Designing a helical minibinder against a sigma24-family sigma subunit

A binder for this site had to cover aliphatic and aromatic side chains while accommodating the charged residues and loop backbone around them. Burying nonpolar surface is generally favorable, but a polar group stripped of water needs a new partner. The target was a sigma24-family specialized sigma subunit of DNA-directed RNA polymerase from Actinomycetes, and the starting design was an 80-residue minibinder.

Target sequence: MARLPSLLRFAVVLTGDRDLAQDIVQEVLARVQARWRRISETEDLEAHVRRMVLNEYLSWRRFWAVRRLRDVQGSVPDGLWERLAGLGRKQRAVLVLRYYEQLDDGQIADWLGSSRPAVRGLASKSLKTLRLEPELVERIPAEEKS

Starting binder sequence: SREELFESLRGYLREMREARDRIKDSENGPYAIIYYRIFRDLVEHVESSSSSSSSGYSEEALEHLRSIGESFLESMRRLA

Structure prediction before any mutation:
Amino acid sequence: MARLPSLLRFAVVLTGDRDLAQDIVQEVLARVQARWRRISETEDLEAHVRRMVLNEYLSWRRFWAVRRLRDVQGSVPDGLWERLAGLGRKQRAVLVLRYYEQLDDGQIADWLGSSRPAVRGLASKSLKTLRLEPELVERIPAEEKS
Amino acid sequence: SREELFESLRGYLREMREARDRIKDSENGPYAIIYYRIFRDLVEHVESSSSSSSSGYSEEALEHLRSIGESFLESMRRLA
Repeated sequence: MARLPSLLRFAVVLTGDRDLAQDIVQEVLARVQARWRRISETEDLEAHVRRMVLNEYLSWRRFWAVRRLRDVQGSVPDGLWERLAGLGRKQRAVLVLRYYEQLDDGQIADWLGSSRPAVRGLASKSLKTLRLEPELVERIPAEEKS
Repeated sequence: SREELFESLRGYLREMREARDRIKDSENGPYAIIYYRIFRDLVEHVESSSSSSSSGYSEEALEHLRSIGESFLESMRRLA
């Protein structure tokens, strides 16, 4: 009971859409119930269920169709969040996993079925798209020696 | 000056922490957490690079980061 609001908040920040988040969580919980004997034996059930939400989000083909139809107005707050809406699903996932879940690059790579270099590349590209990349800040030359 | 810019960056970080704490339990809490942690990591990166004389950031670069901090803080306050 107390874990459901936290799971929904994770899904909301991941999708940027409360209705889609509820659909994903409902699908995941149905799978947990169907596979309870197997899933109940995991050492970190909460992390396992969050990984299921992540995987459902990444495989959700309807998300792209719904997203295009909902480009009419900002369904999320202005500023950074509007910039996040322009990211691909994996790019958004990497930022959410790193900054909301506070996973390190190895953990993120494990959750995504990827590698640490791939995670670093996705993160760097995501931050560049948001104009927050340290390389962009470094673009202004330090060699002017002032 | 560079020290004034670093002081300003730390000031924005402090205000962002306070703004995050005001709404962290609300529906928009996760967004505030992300704003704060992105800016914190950027400031830490810039500060650690400035201790190296070969890779320090210019005042113009620090001013750009300061403007990012201002934008993030404004966005976080609108989440409230």

All structures and outcomes were computed rather than measured, with each change judged from its predicted interface. Every mutant was made from, and compared with, the best binder so far, called the parent.

1. The S26G, R37V mutant was predicted to bind far less strongly than the parent. Binder R37, in helix 2, had hydrogen-bonded to the backbone of target Y99 and Y100 and rested against Y99 and Q102, while loop residue S26 had only grazed target R9. A valine side chain cannot make those bonds, a plausible cause of the loss, but the mutant could not be placed reliably on the target. Neither mutation was kept.

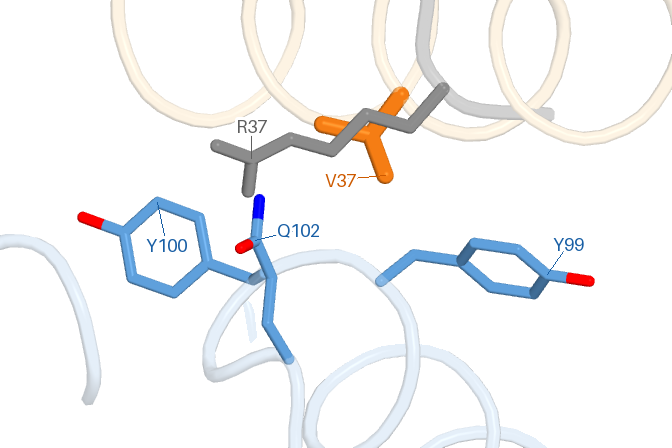
R37V beside target Y99, Y100 and Q102, with the old side chain gray, the new one orange and target residues blue. Dashes in these pictures mark polar contacts in a single prediction; the description keeps to bonds found in a majority of the models.

2. In the modelled complex, the H45R, F72Y, R78E mutant bound more favorably than the parent. In helix 2, H45 had lacked a steady partner, whereas R45 hydrogen-bonded to the backbone of target L136 and lay against I140. In helix 3, Y72 made lighter contact than F72, and E78 gave up a faint touch on target D78. The binder shifted, and its E27 gained a salt bridge with target R18. The new polar contacts may have helped, and this mutant became the parent.

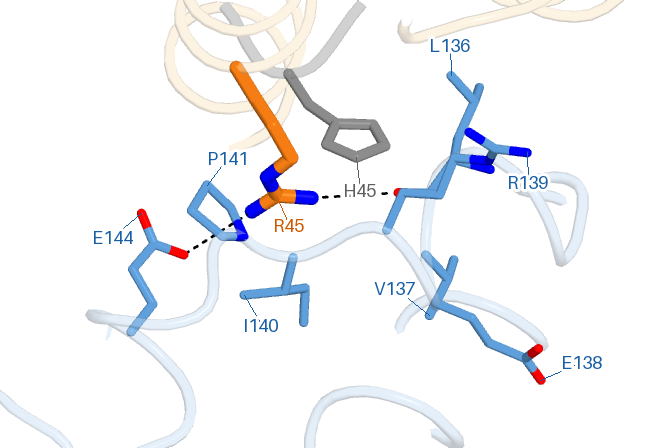
H45R with the target stretch from L136 to P141.

3. Together, Y31Q and H64Y hurt predicted binding. In helix 2, Q31 retained target W81 and L84 but lost V13. In helix 3, Y64 kept the histidine's hydrogen bond to the backbone of target R131 but not that to E133. As the binder moved, its R45 also lost its backbone bond. New packing elsewhere apparently did not compensate, and the parent stayed.

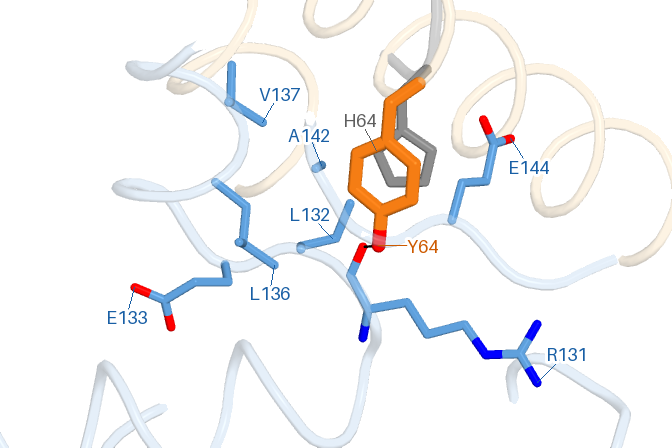
H64Y near target R131, E133 and V137.

4. Predicted affinity increased following I34F, L65Y and I68L. In helix 2, I34 had touched target V96, Y99 and Y100; the larger phenylalanine also reached V13, L84 and L95, suggesting a better-filled hydrophobic pocket. In helix 3, Y65 traded target L136 for P134 and a hydrogen bond to the E133 backbone, while L68 added target R131. In the shifted pose, binder D41 hydrogen-bonded to target Y99. No mutation could be credited alone, and all three were carried forward.

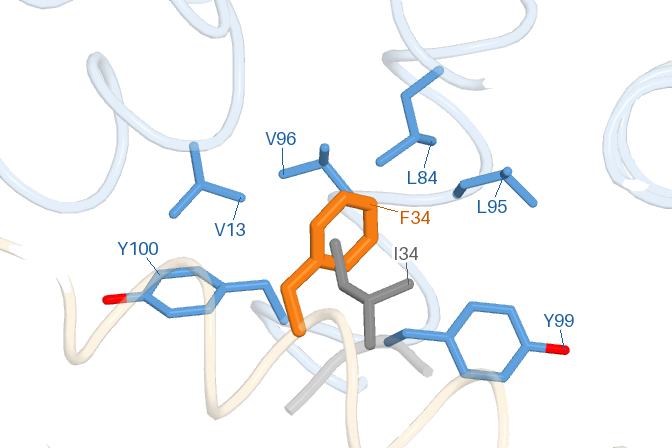
I34F among target V13, L84, L95, V96, Y99 and Y100.

5. For predicted binding, the combination of R2Y, R37Y and A61T was very harmful. Binder positions 2 and 61 had no steady target contact before or after. Y37 still lay against target Y99 and Q102, but the arginine's backbone hydrogen bonds were gone, suggesting that packing alone was insufficient here. The mutant was dropped.

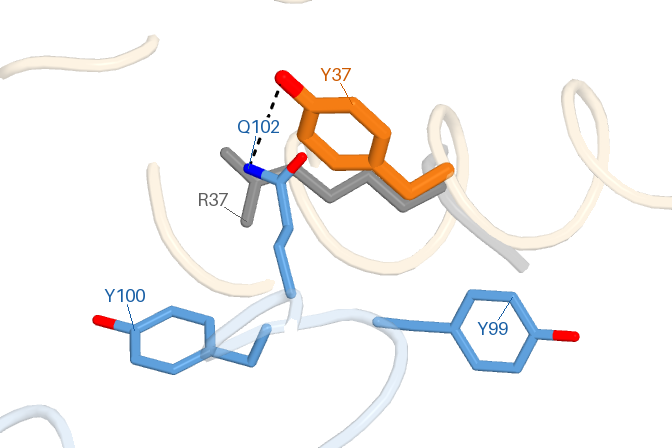
R37Y with target Y99, Y100 and Q102.

6. The F34Y, I38T, Y57E mutant was expected to bind far less strongly than the parent. F34 had occupied the hydrophobic pocket, I38 had touched target Y99, and loop residue Y57 had touched target P134. Each replacement added polarity, which probably made burial more costly, although no dependable pose emerged to show new contacts. The parent was retained.

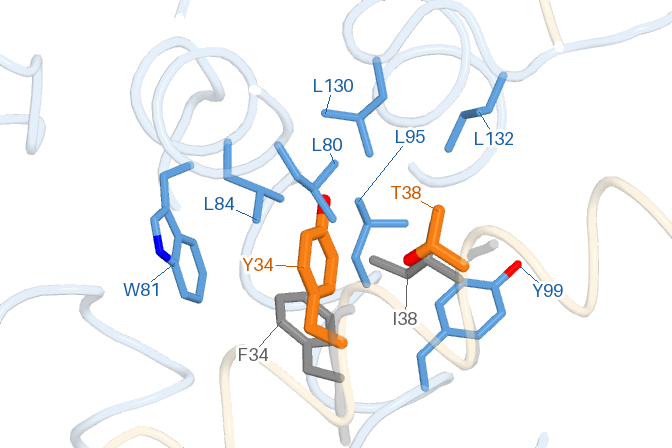
F34Y and I38T, laid onto the parent's pose, near target L84, L95, Y99 and L132.

7. In the computed complex, the Y31L, A32Y mutant bound more favorably. The contacts of these helix 2 residues did not explain why. Y31 had touched target V12, V13, G16 and W81 and bonded to the V12 backbone; L31 merely touched V12, and position 32 had no steady partner in either design. The gain may have come from repositioning, as binder Y35 now hydrogen-bonded to target R92 and binder S75 met target L80. This mutant became the parent.

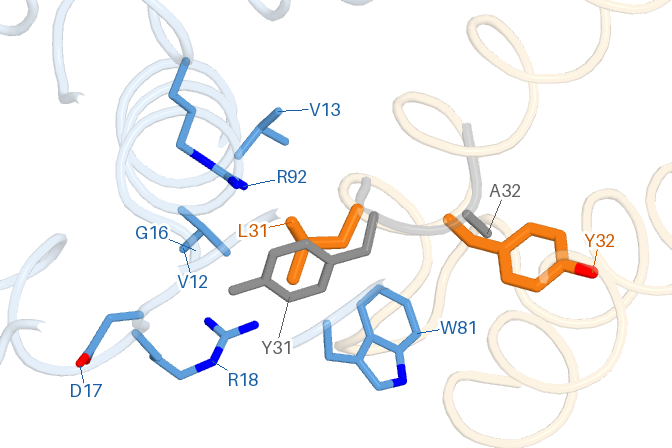
Y31L and A32Y with target V12, V13, G16, W81 and R92.

8. Combining Y35K, E47L and G56S greatly hurt modelled binding. In helix 2, Y35 had packed against target W81 and L84 while bonding to R92. K35 kept W81 and formed a salt bridge with target D78, but lost L84 and R92. Binder positions 47 and 56 made little or no contact. The salt bridge seemed a poor substitute for the ring and its hydroxyl, and the mutations were discarded.

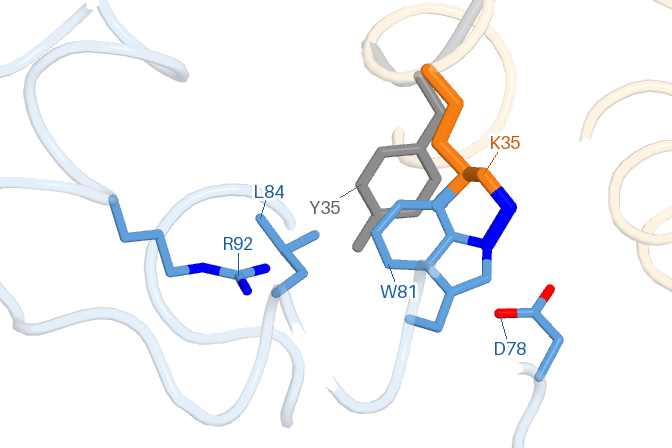
Y35K with target D78, W81, L84 and R92.

9. Computed affinity decreased following K24R and S75R. Binder loop position 24 stayed out of steady contact. In helix 3, the small S75 had sat against target L80 and W81; arginine kept W81 and paired with target E82, but left L80. Binder Y35 also lost its bond to target R92. A long side chain may have suited this close approach poorly, and the parent stood.

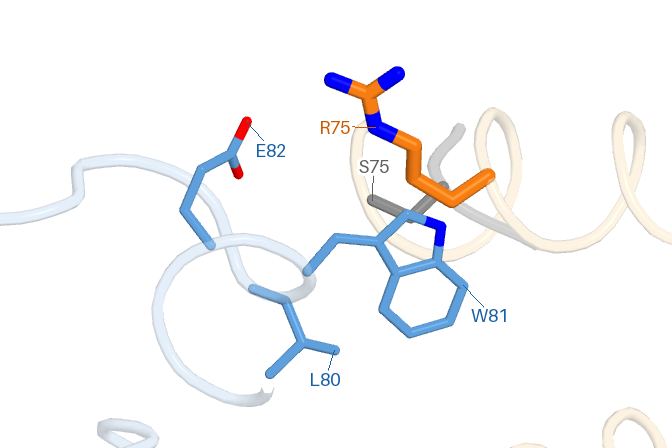
S75R beside target L80, W81 and E82.

10. The pair R37E and E60Q was very harmful to predicted binding. E37 still touched target Y99 but lost Q102 and the backbone hydrogen bonds, while binder Q60 only brushed target I140. Arginine can donate hydrogen bonds to backbone carbonyls, whereas a carboxylate cannot, an explanation consistent with mutants 1 and 5. Neither mutation was kept.

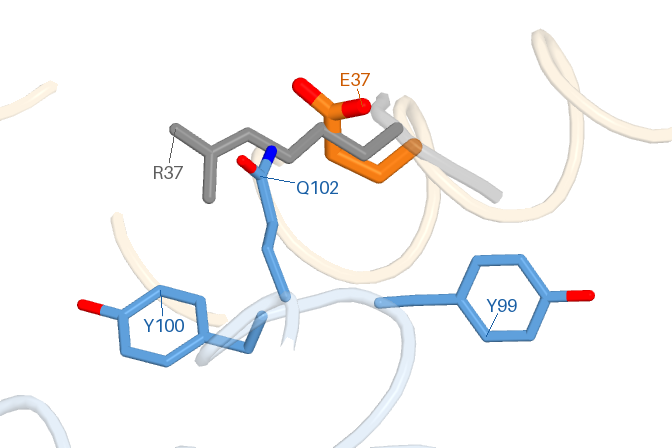
R37E with target Y99, Y100 and Q102.

11. The L42Y, E78A mutant was predicted to bind about as strongly as the parent. In helix 2, Y42 lay against target L132 as leucine had. In helix 3, A78 lost the glutamate's hydrogen bond to target W81, while binder Y65 and L68 gained packing on target V137 and R131, respectively. These changes were perhaps minor or offsetting, and the parent was retained.

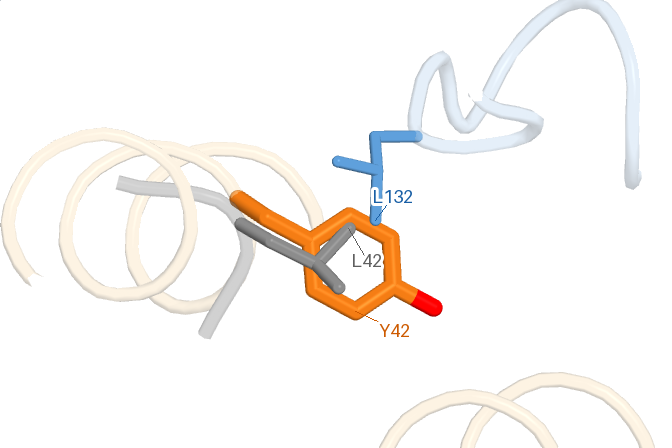
L42Y beside target L132.

12. In the modelled complex, the E60Y, E78Y, L79F mutant bound far less favorably. Along helix 3, position 60 remained without a partner, Y78 exchanged a hydrogen bond to target W81 for packing on P77, and F79 touched W81 as leucine had. The added bulk may have displaced the binder, since its S75 left target L80 and W81 and its Y35 lost target R92. The mutant was dropped.

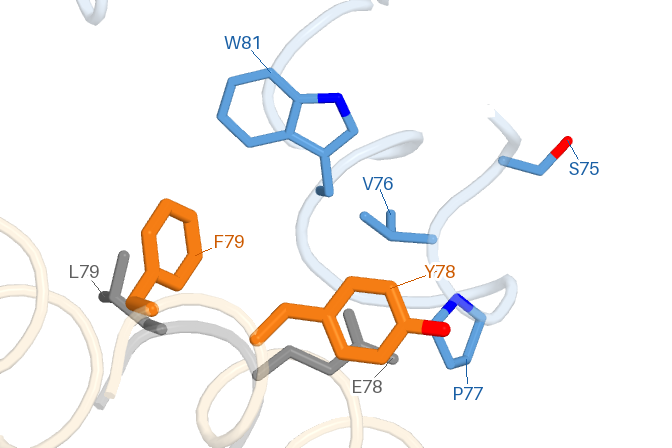
L79F and E78Y near target P77 and W81.

13. Together, F34Y, Y72F and M76V severely hurt predicted binding. Y34 retained the phenylalanine's partners and added target L84, so lost pocket contacts were not the explanation. Burying a hydroxyl may have been costly, as in mutant 6, but F34Y was never tested alone. Binder F72 also moved from target L80 and L132 to W81, V76 lost a faint contact with W81, and binder Y35 lost its bond to target R92. The parent stayed.

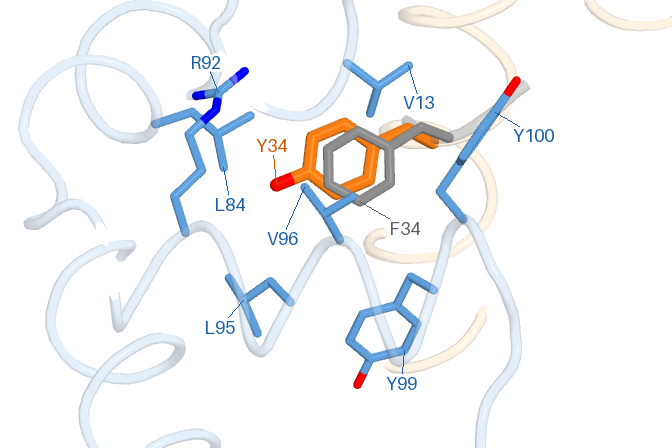
F34Y among target V13, L84, L95, V96, Y99 and Y100.

14. Expected affinity fell sharply following Y35L and L79A. L35 touched target L80 in place of W81, L84 and R92, and A79 no longer reached W81. Binder L68 and Y72 also came away from target L132. Trimming side chains around the target's tryptophan plausibly loosened both helices, and neither mutation was kept.

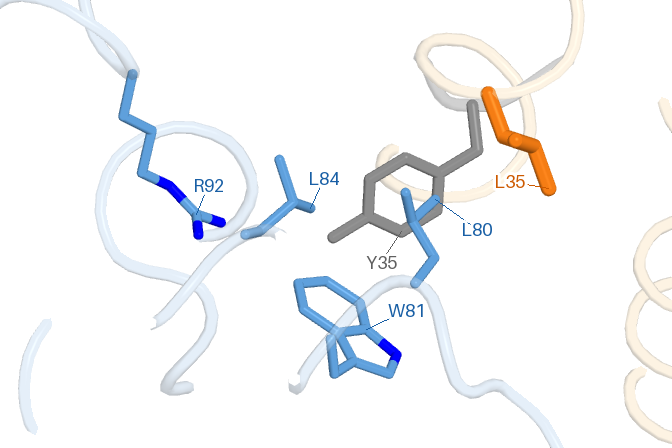
Y35L with target L80, W81, L84 and R92.

15. For modelled binding, the set P30V, L31S and Y35L was very harmful. In helix 2, P30 had rested against target R9 and Y100, whereas valine only grazed V12 and V13. S31 exchanged target V12 for W81, and L35 again touched only target L80. The result fitted a preference for tyrosine at binder position 35, though the other mutations could have contributed. The parent was unchanged.

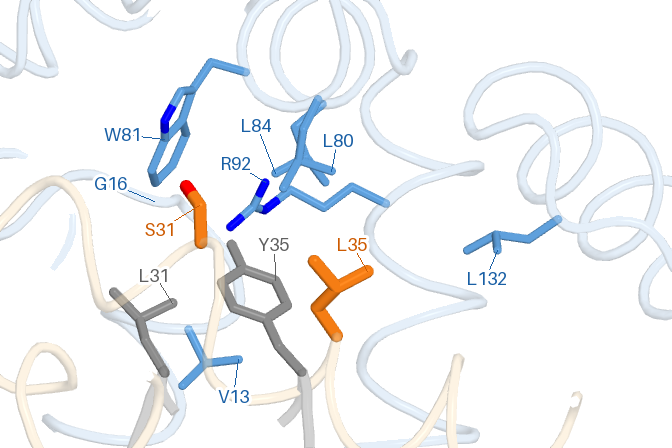
Y35L and L31S near target V13, L80, W81, L84 and R92.

16. The Y65I, E78Y mutant was predicted to bind far less strongly. In helix 3, I65 lost the ring's contact with target P134, and Y78 gave up the bond to target W81 for a light touch on target S75. The binder shifted, separating its Y35, Y72 and S75 from target R92, L132 and L80, respectively. New packing by helix 2 apparently could not offset this, and the mutant was discarded.

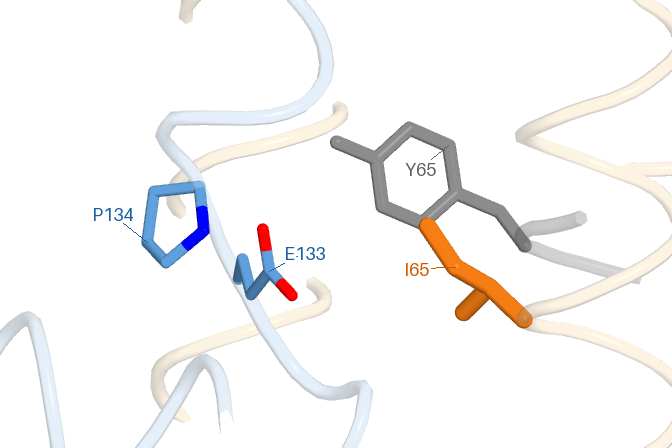
Y65I beside target E133 and P134.

The best design overall was mutant 7, which carried Y31L, A32Y, I34F, H45R, L65Y, I68L, F72Y and R78E. Its interface was modelled with confidence, and its predicted binding was far better than that of the starting design.

Final binder sequence: SREELFESLRGYLREMREARDRIKDSENGPLYIFYYRIFRDLVERVESSSSSSSSGYSEEALEHYRSLGESYLESMRELA

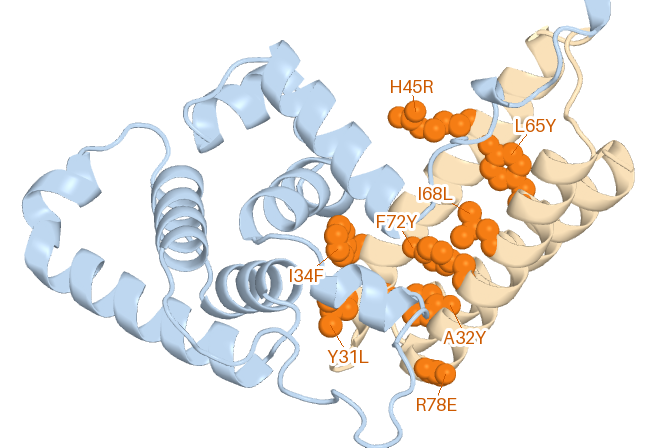
The final complex, with the target pale blue, the binder pale orange and side chains that differ from the start as orange spheres.

The predictions favored an interface centered on binder helix 2: phenylalanine at 34 for the pocket lined by target V13, L95, V96, Y99 and Y100; tyrosine at 35 for target W81, L84 and R92; and arginine at 37 for the backbone of target Y99 and Y100. Helix 3 supported it with tyrosine at 65 against target P134, nonpolar surface at 68 and 72 against target L132, and a small residue at 75 beside target L80 and W81. At the edges, binder E27 and R45 paired with target R18 and E133, respectively.

Because mutations came in groups, these preferences remained inferences. The predictions argued against replacing binder R37 or Y35, adding polarity at 34, or crowding the end of helix 3. New salt bridges did not rescue mutants that gave up packing around target L80 and L84.